The target was an ABM domain-containing protein from Actinomycetes.

Target sequence: MITEHALLTVLPGREAEFETAFGQARAIIAAMPGFRELTLSRSIEAPGTYLLLVGWDRLEDHTVGFRQSPEYQRWKALLHHFYDPFPDVTHFRRVY

Starting nanobody (VHH) binder, numbered sequentially along the chain: EVQLVESGGGLVQAGGSLRLSCVASGIGASIDLMAWYRQPPGNERDWVATIGIGWTGYADSVKGRFTVSRDNAKNTLYLQMNSLEPEDTATYYCWDLLKDIWGQGTLVTVSS

In silico complex, binder last:
Amino acid sequence: MITEHALLTVLPGREAEFETAFGQARAIIAAMPGFRELTLSRSIEAPGTYLLLVGWDRLEDHTVGFRQSPEYQRWKALLHHFYDPFPDVTHFRRVY
Amino acid sequence: EVQLVESGGGLVQAGGSLRLSCVASGIGASIDLMAWYRQPPGNERDWVATIGIGWTGYADSVKGRFTVSRDNAKNTLYLQMNSLEPEDTATYYCWDLLKDIWGQGTLVTVSS
């Protein structure tokens, strides 16, 4: 299993709106081939920062399948305007 | 099946205003999560605005000039476009973000 990791810095004062929009966006990514699981967590130390973790069967399910899909365009339209700066996305191979 | 029909496009002088409408119809039609995109002549579609429940988002190029809104009783999405510039010339589309359904588009031409 591959873990997609992003730290999301949300525009100050828009956190509640972001959480609502994210709840609406979850169904889009959850329908993708190779999707396993998703968590969104809010940082305790820096409450404008969120940890996004997404489980995929394969790296290509995220980097090609999702990123090149019409679903990704919908994901962007819902969420990307909340971020400043735009997040770096990294991947991890599950060990345990 | 759900259909989206845009209207309100036309020719307008720079500095003018237009209001676009997008009517959603059919079984399961909803305007809870909608976007406006535009396609300038010879270019790809660009995001303009998104409206969800309790929130909106705008592209930087239209912030302060365009306003997205909806009328749930009429199942209609609106785009109010003020202070129009020639660069706003495009075919404008509404998009149902959950169902991945596009309207047919309405042409806006802004003359200098």

All structures and binding effects described here were inferred by computation, not measured.

## Mutant 1: L98Y

The first replacement was L to Y at position 98, in the binder's CDR3, where the leucine only grazed target Q24 and R74. The predicted effect on binding was about neutral, so the starting design remained the template, the best design so far and the basis for the next mutant. Y98 made a backbone hydrogen bond to R74, and binder W55 gained contact with target T20, apparently without much net benefit.

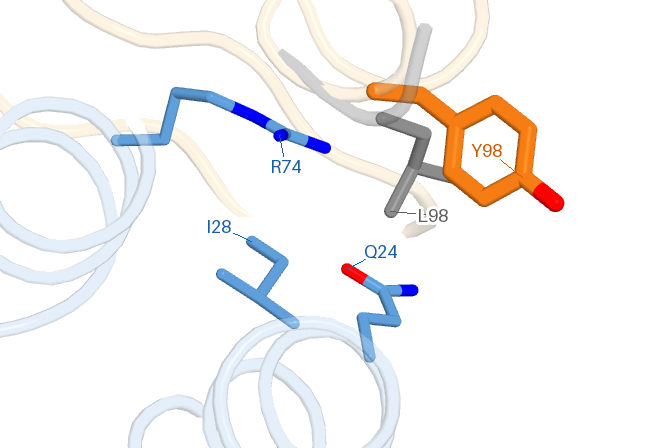
L to Y at position 98 near target Q24, I28 and R74, with the old side chain gray, the new one orange and target residues blue. The close-ups each come from a single predicted structure, whose polar contacts are dashed; the text counts only contacts that most of the models share.

## Mutant 2: L33I

L to I at position 33 changed a CDR1 residue that lay against target Q24 and L78. Predicted affinity stood above that of the template, and I33 was carried forward. In this model the isoleucine touched only Q24, so added contact did not explain the gain. Its branching close to the backbone may have suited the local shape better.

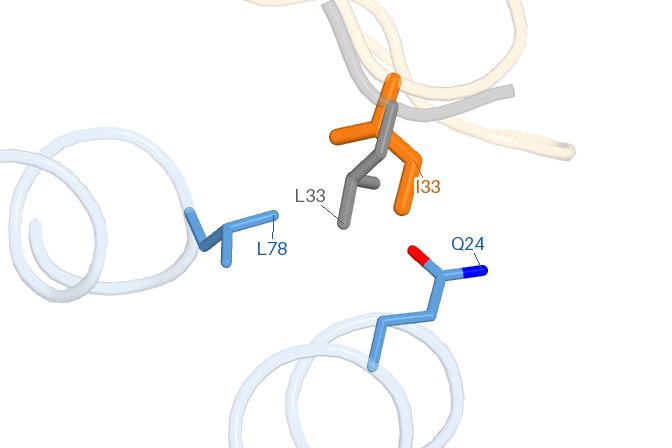
L to I at position 33, beside target Q24 and L78.

## Mutant 3: G57F

Next came G to F at position 57, in CDR2, where the glycine made slight contact with target H81. According to the prediction, this made the binder worse at holding the target. The phenylalanine could not be placed reliably, so crowding by the ring was only a possible explanation.

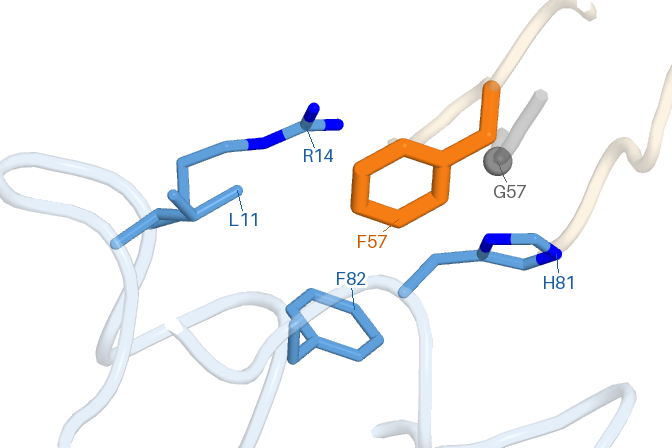
G to F at position 57, with target L11, R14, H81 and F82.

## Mutant 4: D100F

D to F at position 100 replaced a CDR3 aspartate that lightly touched target R74. The modelled hold on the target became much looser, and D100 stayed. No dependable geometry emerged, but trading a negative charge beside an arginine for a bulky hydrophobic ring plausibly removed a useful attraction.

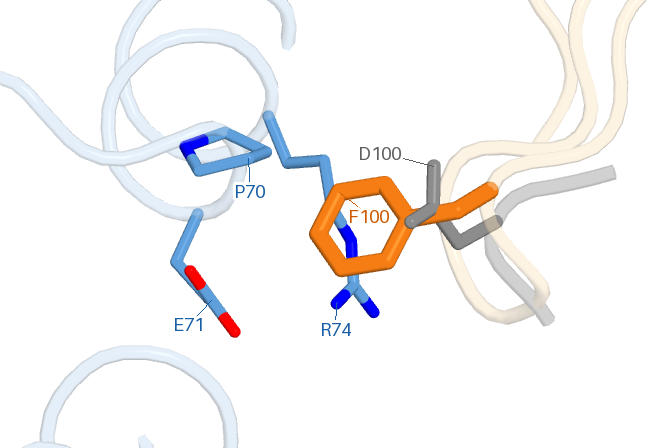
D to F at position 100, with target P70, E71 and R74.

## Mutant 5: L97V

L to V at position 97 shortened a CDR3 residue that rested on target A77 and L78 and made a backbone hydrogen bond to R74. The computed effect on binding was positive, and V97 joined I33 in the template. Valine kept the hydrogen bond and the L78 contact, and packed against R74 instead of A77. A compact hydrophobic side chain probably fitted this target helix more comfortably.

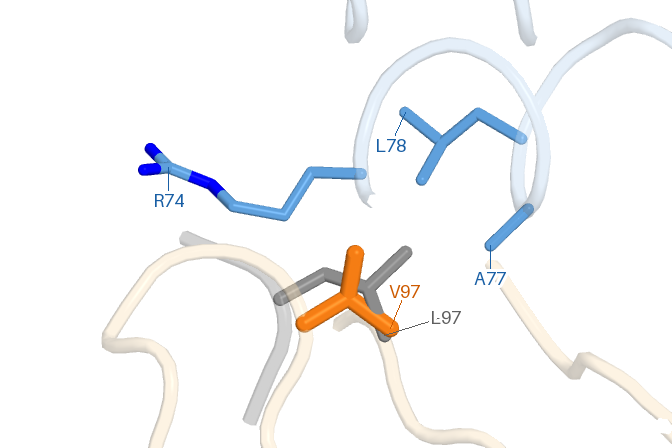
L to V at position 97, beside target R74, A77 and L78.

## Mutant 6: G57R

G to R at position 57 put a long, positive side chain where glycine had just reached target H81. Predicted affinity fell far below that of the template. The arginine's placement was uncertain, though both its bulk and its charge, near target R14, could have been unfavorable.

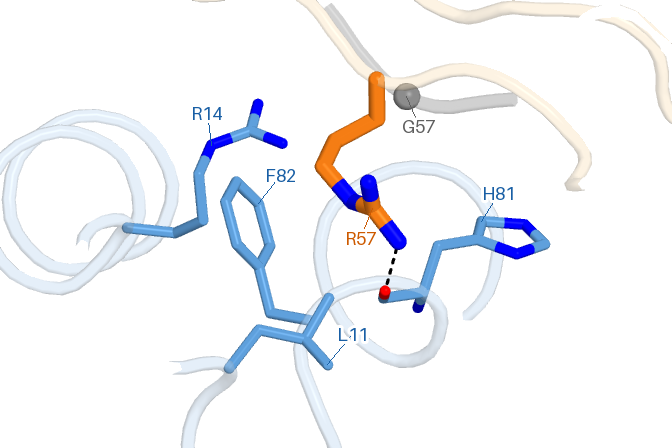
G to R at position 57, with target L11, R14, H81 and F82.

## Mutant 7: G57Y

With G to Y at position 57, the same glycine at the edge of target H81 became an aromatic residue bearing a hydroxyl. The prediction was a binder much worse at holding the target. The model did not settle on a trustworthy arrangement, and lack of room for the ring was again a plausible cause.

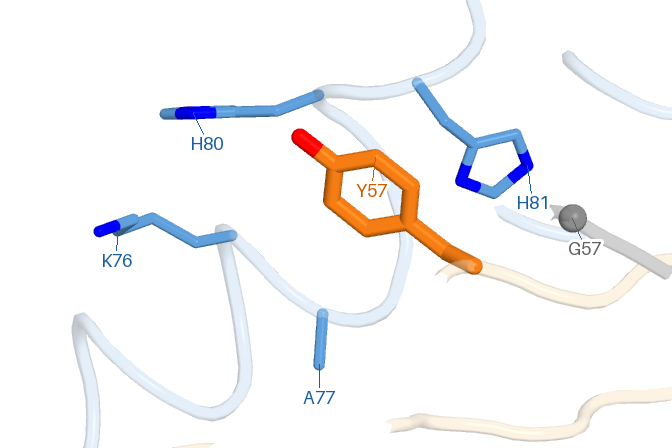
G to Y at position 57, with target K76, A77, H80 and H81.

## Mutant 8: G57F with V97

G to F at position 57 was repeated on the template that now carried V97, with the glycine still skimming target H81. The expected hold on the target was much looser.

This time the ring lay against target L11, R14, H81 and F82, while binder W95 gained contact with target A77 and binder D100 with target R74. However, hydrogen bonds disappeared from binder T50 to the target A77 backbone, and from binder W55 and the I53 backbone to target Q24. Making room for the ring seemed to have displaced CDR2, costing more than the new packing returned.

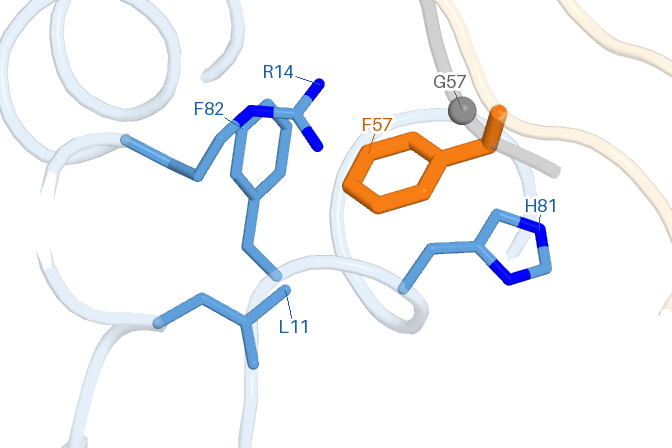
G to F at position 57 in the V97 template, with target L11, R14, H81 and F82.

## Mutant 9: G54A

G to A at position 54 added a methyl group to a CDR2 residue in marginal contact with target E17. The predicted effect on binding was strongly negative. Alanine touched E17 just as faintly, and the neighboring binder I53 lost its backbone hydrogen bond to target Q24. Glycine allows backbone angles that strain other residues, and the loop may have needed that freedom.

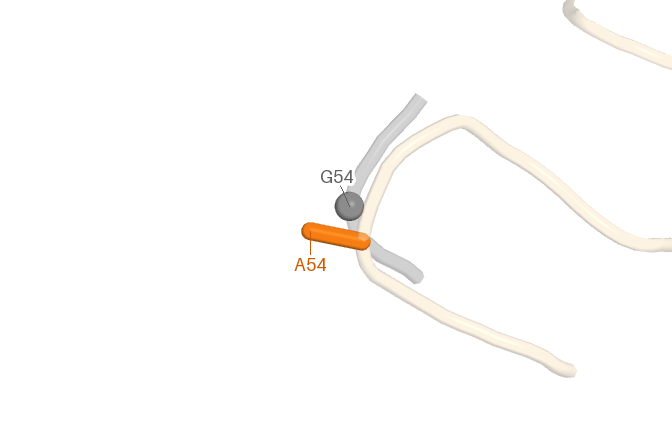
G to A at position 54, with no target residue close enough to be drawn.

## Mutant 10: G57N

G to N at position 57 introduced a modest polar side chain where glycine had brushed target H81. Computed affinity stood below that of the template. Asparagine hydrogen-bonded to target R14 and leaned on H81, and binder W95 reached target A77. But binder T50 lost its hydrogen bond to the A77 backbone, and binder W55 lost contact with H81. Even this smaller side chain appeared to gain contacts at its neighbors' expense.

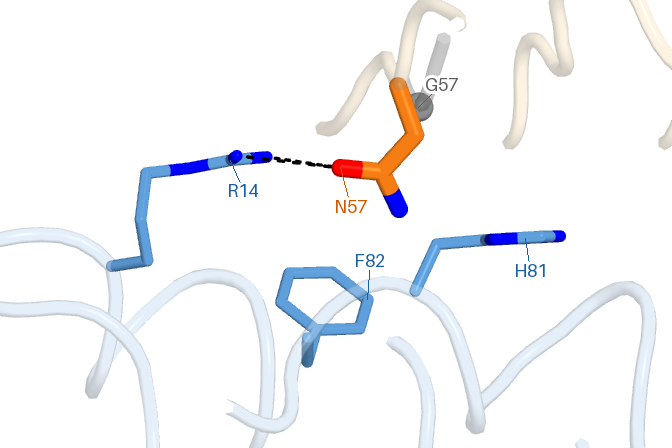
G to N at position 57, with target R14, H81 and F82.

## Mutant 11: I53R

I to R at position 53 altered the CDR2 residue whose backbone hydrogen-bonded to target Q24. According to the prediction, the binder became far worse at holding the target. Arginine kept that bond and added packing against Q24, and binder D100 gained contact with target R74, so the contacts did not account for the loss.

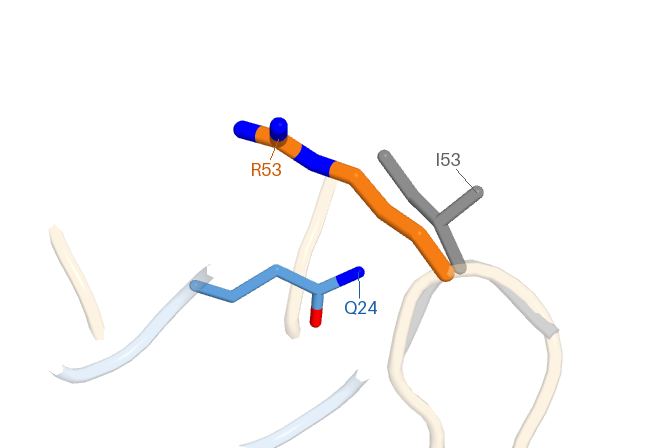
I to R at position 53, beside target Q24.

## Mutant 12: G54L

G to L at position 54 placed a large hydrophobic side chain on the CDR2 residue that scarcely met target E17. The modelled hold was much looser. There was no reliable structure to interpret, but together with the alanine result, this suggested that the loop's shape depended on glycine.

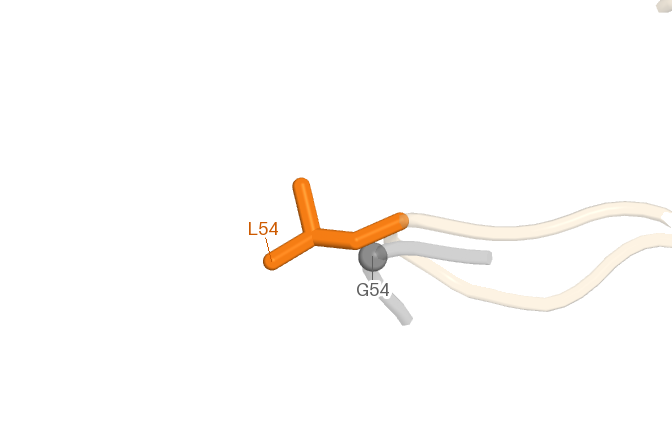
G to L at position 54, with no target residue near enough to show.

## Mutant 13: T50F

T to F at position 50 replaced the CDR2 threonine that hydrogen-bonded to the backbone of target A77. The computed effect on binding was strongly negative. The ring's position remained uncertain. Phenylalanine lacks threonine's hydroxyl and is much larger, and either difference could have been responsible.

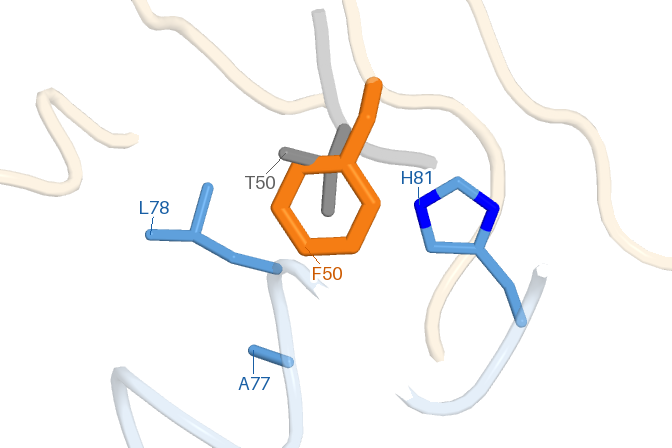
T to F at position 50, with target A77, L78 and H81.

## Mutant 14: D100E

D to E at position 100 kept the charge but lengthened a CDR3 side chain that had only glancing contact with target P70 and R74. Predicted affinity stood far below that of the template. Glutamate packed against R74 and formed a salt bridge with it, but also came close to the negatively charged target E71. That repulsion, perhaps with the cost of ordering a longer side chain, may have outweighed the salt bridge.

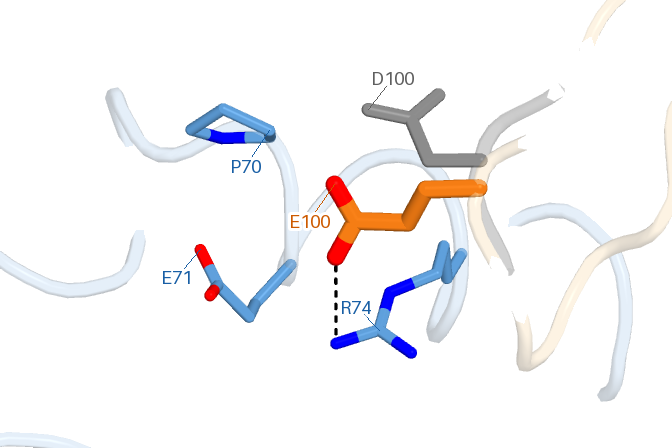
D to E at position 100, with target P70, E71 and R74.

## Mutant 15: L98Y with I33 and V97

L to Y at position 98 returned on the template carrying I33 and V97, where the leucine sat against target I28 and made a backbone hydrogen bond to R74. The prediction was a binder better at holding the target, and Y98 was carried forward.

Tyrosine kept the I28 contact and hydrogen-bonded to the backbone of target Q24, while the bond to R74 was no longer present. Its ring offered a hydrophobic surface and its hydroxyl a polar tip. Since the same replacement had been about neutral earlier, I33, V97 or both may have positioned it to use that combination.

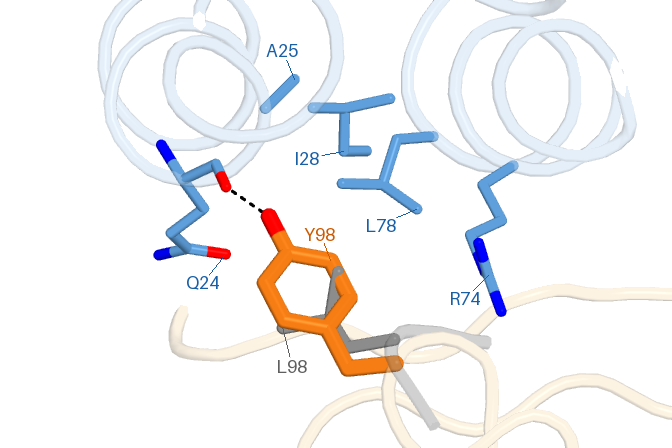
L to Y at position 98, with target Q24, A25, I28, R74 and L78.

## Mutant 16: V97L

V to L at position 97 restored the original CDR3 residue where valine had contacted target R74 and L78 and made a backbone hydrogen bond to R74. The predicted hold on the target was looser, so V97 stayed. Leucine had the same partners, leaving the difference unexplained by contacts. Still, valine came out ahead with either L98 or Y98 beside it, consistent with a preference for the smaller shape.

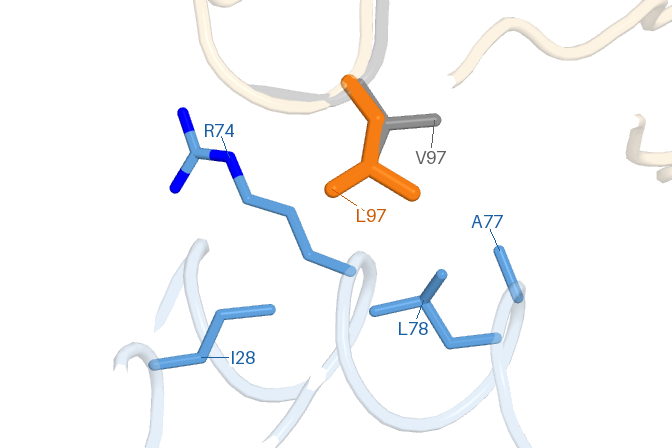
V to L at position 97, with target I28, R74, A77 and L78.

## The resulting design

The best design overall was mutant 15, which combined L to I at position 33, L to V at position 97 and L to Y at position 98. Its predicted binding was far better than that of the starting nanobody, and its interface was modelled with moderate confidence.

Final sequence: EVQLVESGGGLVQAGGSLRLSCVASGIGASIDIMAWYRQPPGNERDWVATIGIGWTGYADSVKGRFTVSRDNAKNTLYLQMNSLEPEDTATYYCWDVYKDIWGQGTLVTVSS

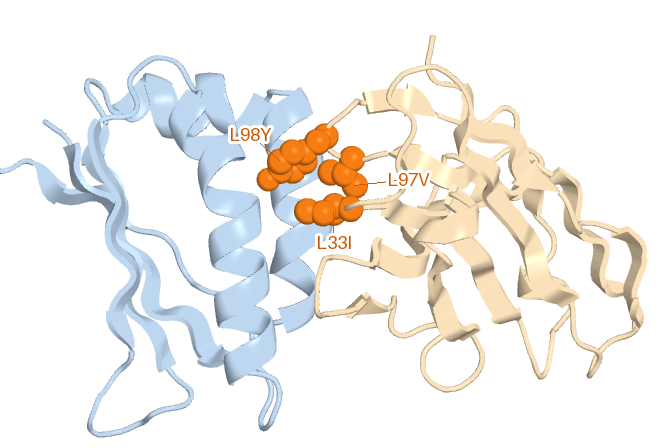
The whole final complex, with the target pale blue, the binder pale orange and the side chains that differ from the start as orange spheres.

The predictions favored a binder that covered the target's helical surface around Q24, I28, R74, L78 and H81 with hydrophobic side chains, supported by hydrogen bonds that often involved backbone. Binder W55 spanned target E17, A21, L78, H81 and F82 and hydrogen-bonded to Q24. Binder W47 met target H81, binder W95 met R74, and the binder T56 backbone bonded to target R14. These binder residues were never replaced, so their importance was inferred from contacts alone.

Among the tested binder positions, the predictions favored beta-branched hydrophobic residues near target L78, namely I33 and V97, and in that setting a tyrosine at 98 to reach target I28 and the Q24 backbone. They also favored keeping the small, hydrogen-bonding T50, the hydrophobic I53, glycine at 54 and 57, and the short acidic D100, which formed a salt bridge with target R74 in the final model.

They disfavored every side chain tried at 54 and 57, phenylalanine at 50 or 100, arginine at 53, and a longer acid at 100 that approached target E71. Extra contacts were a poor guide to predicted affinity, especially when they came at the cost of the hydrogen bonds that CDR2 already made.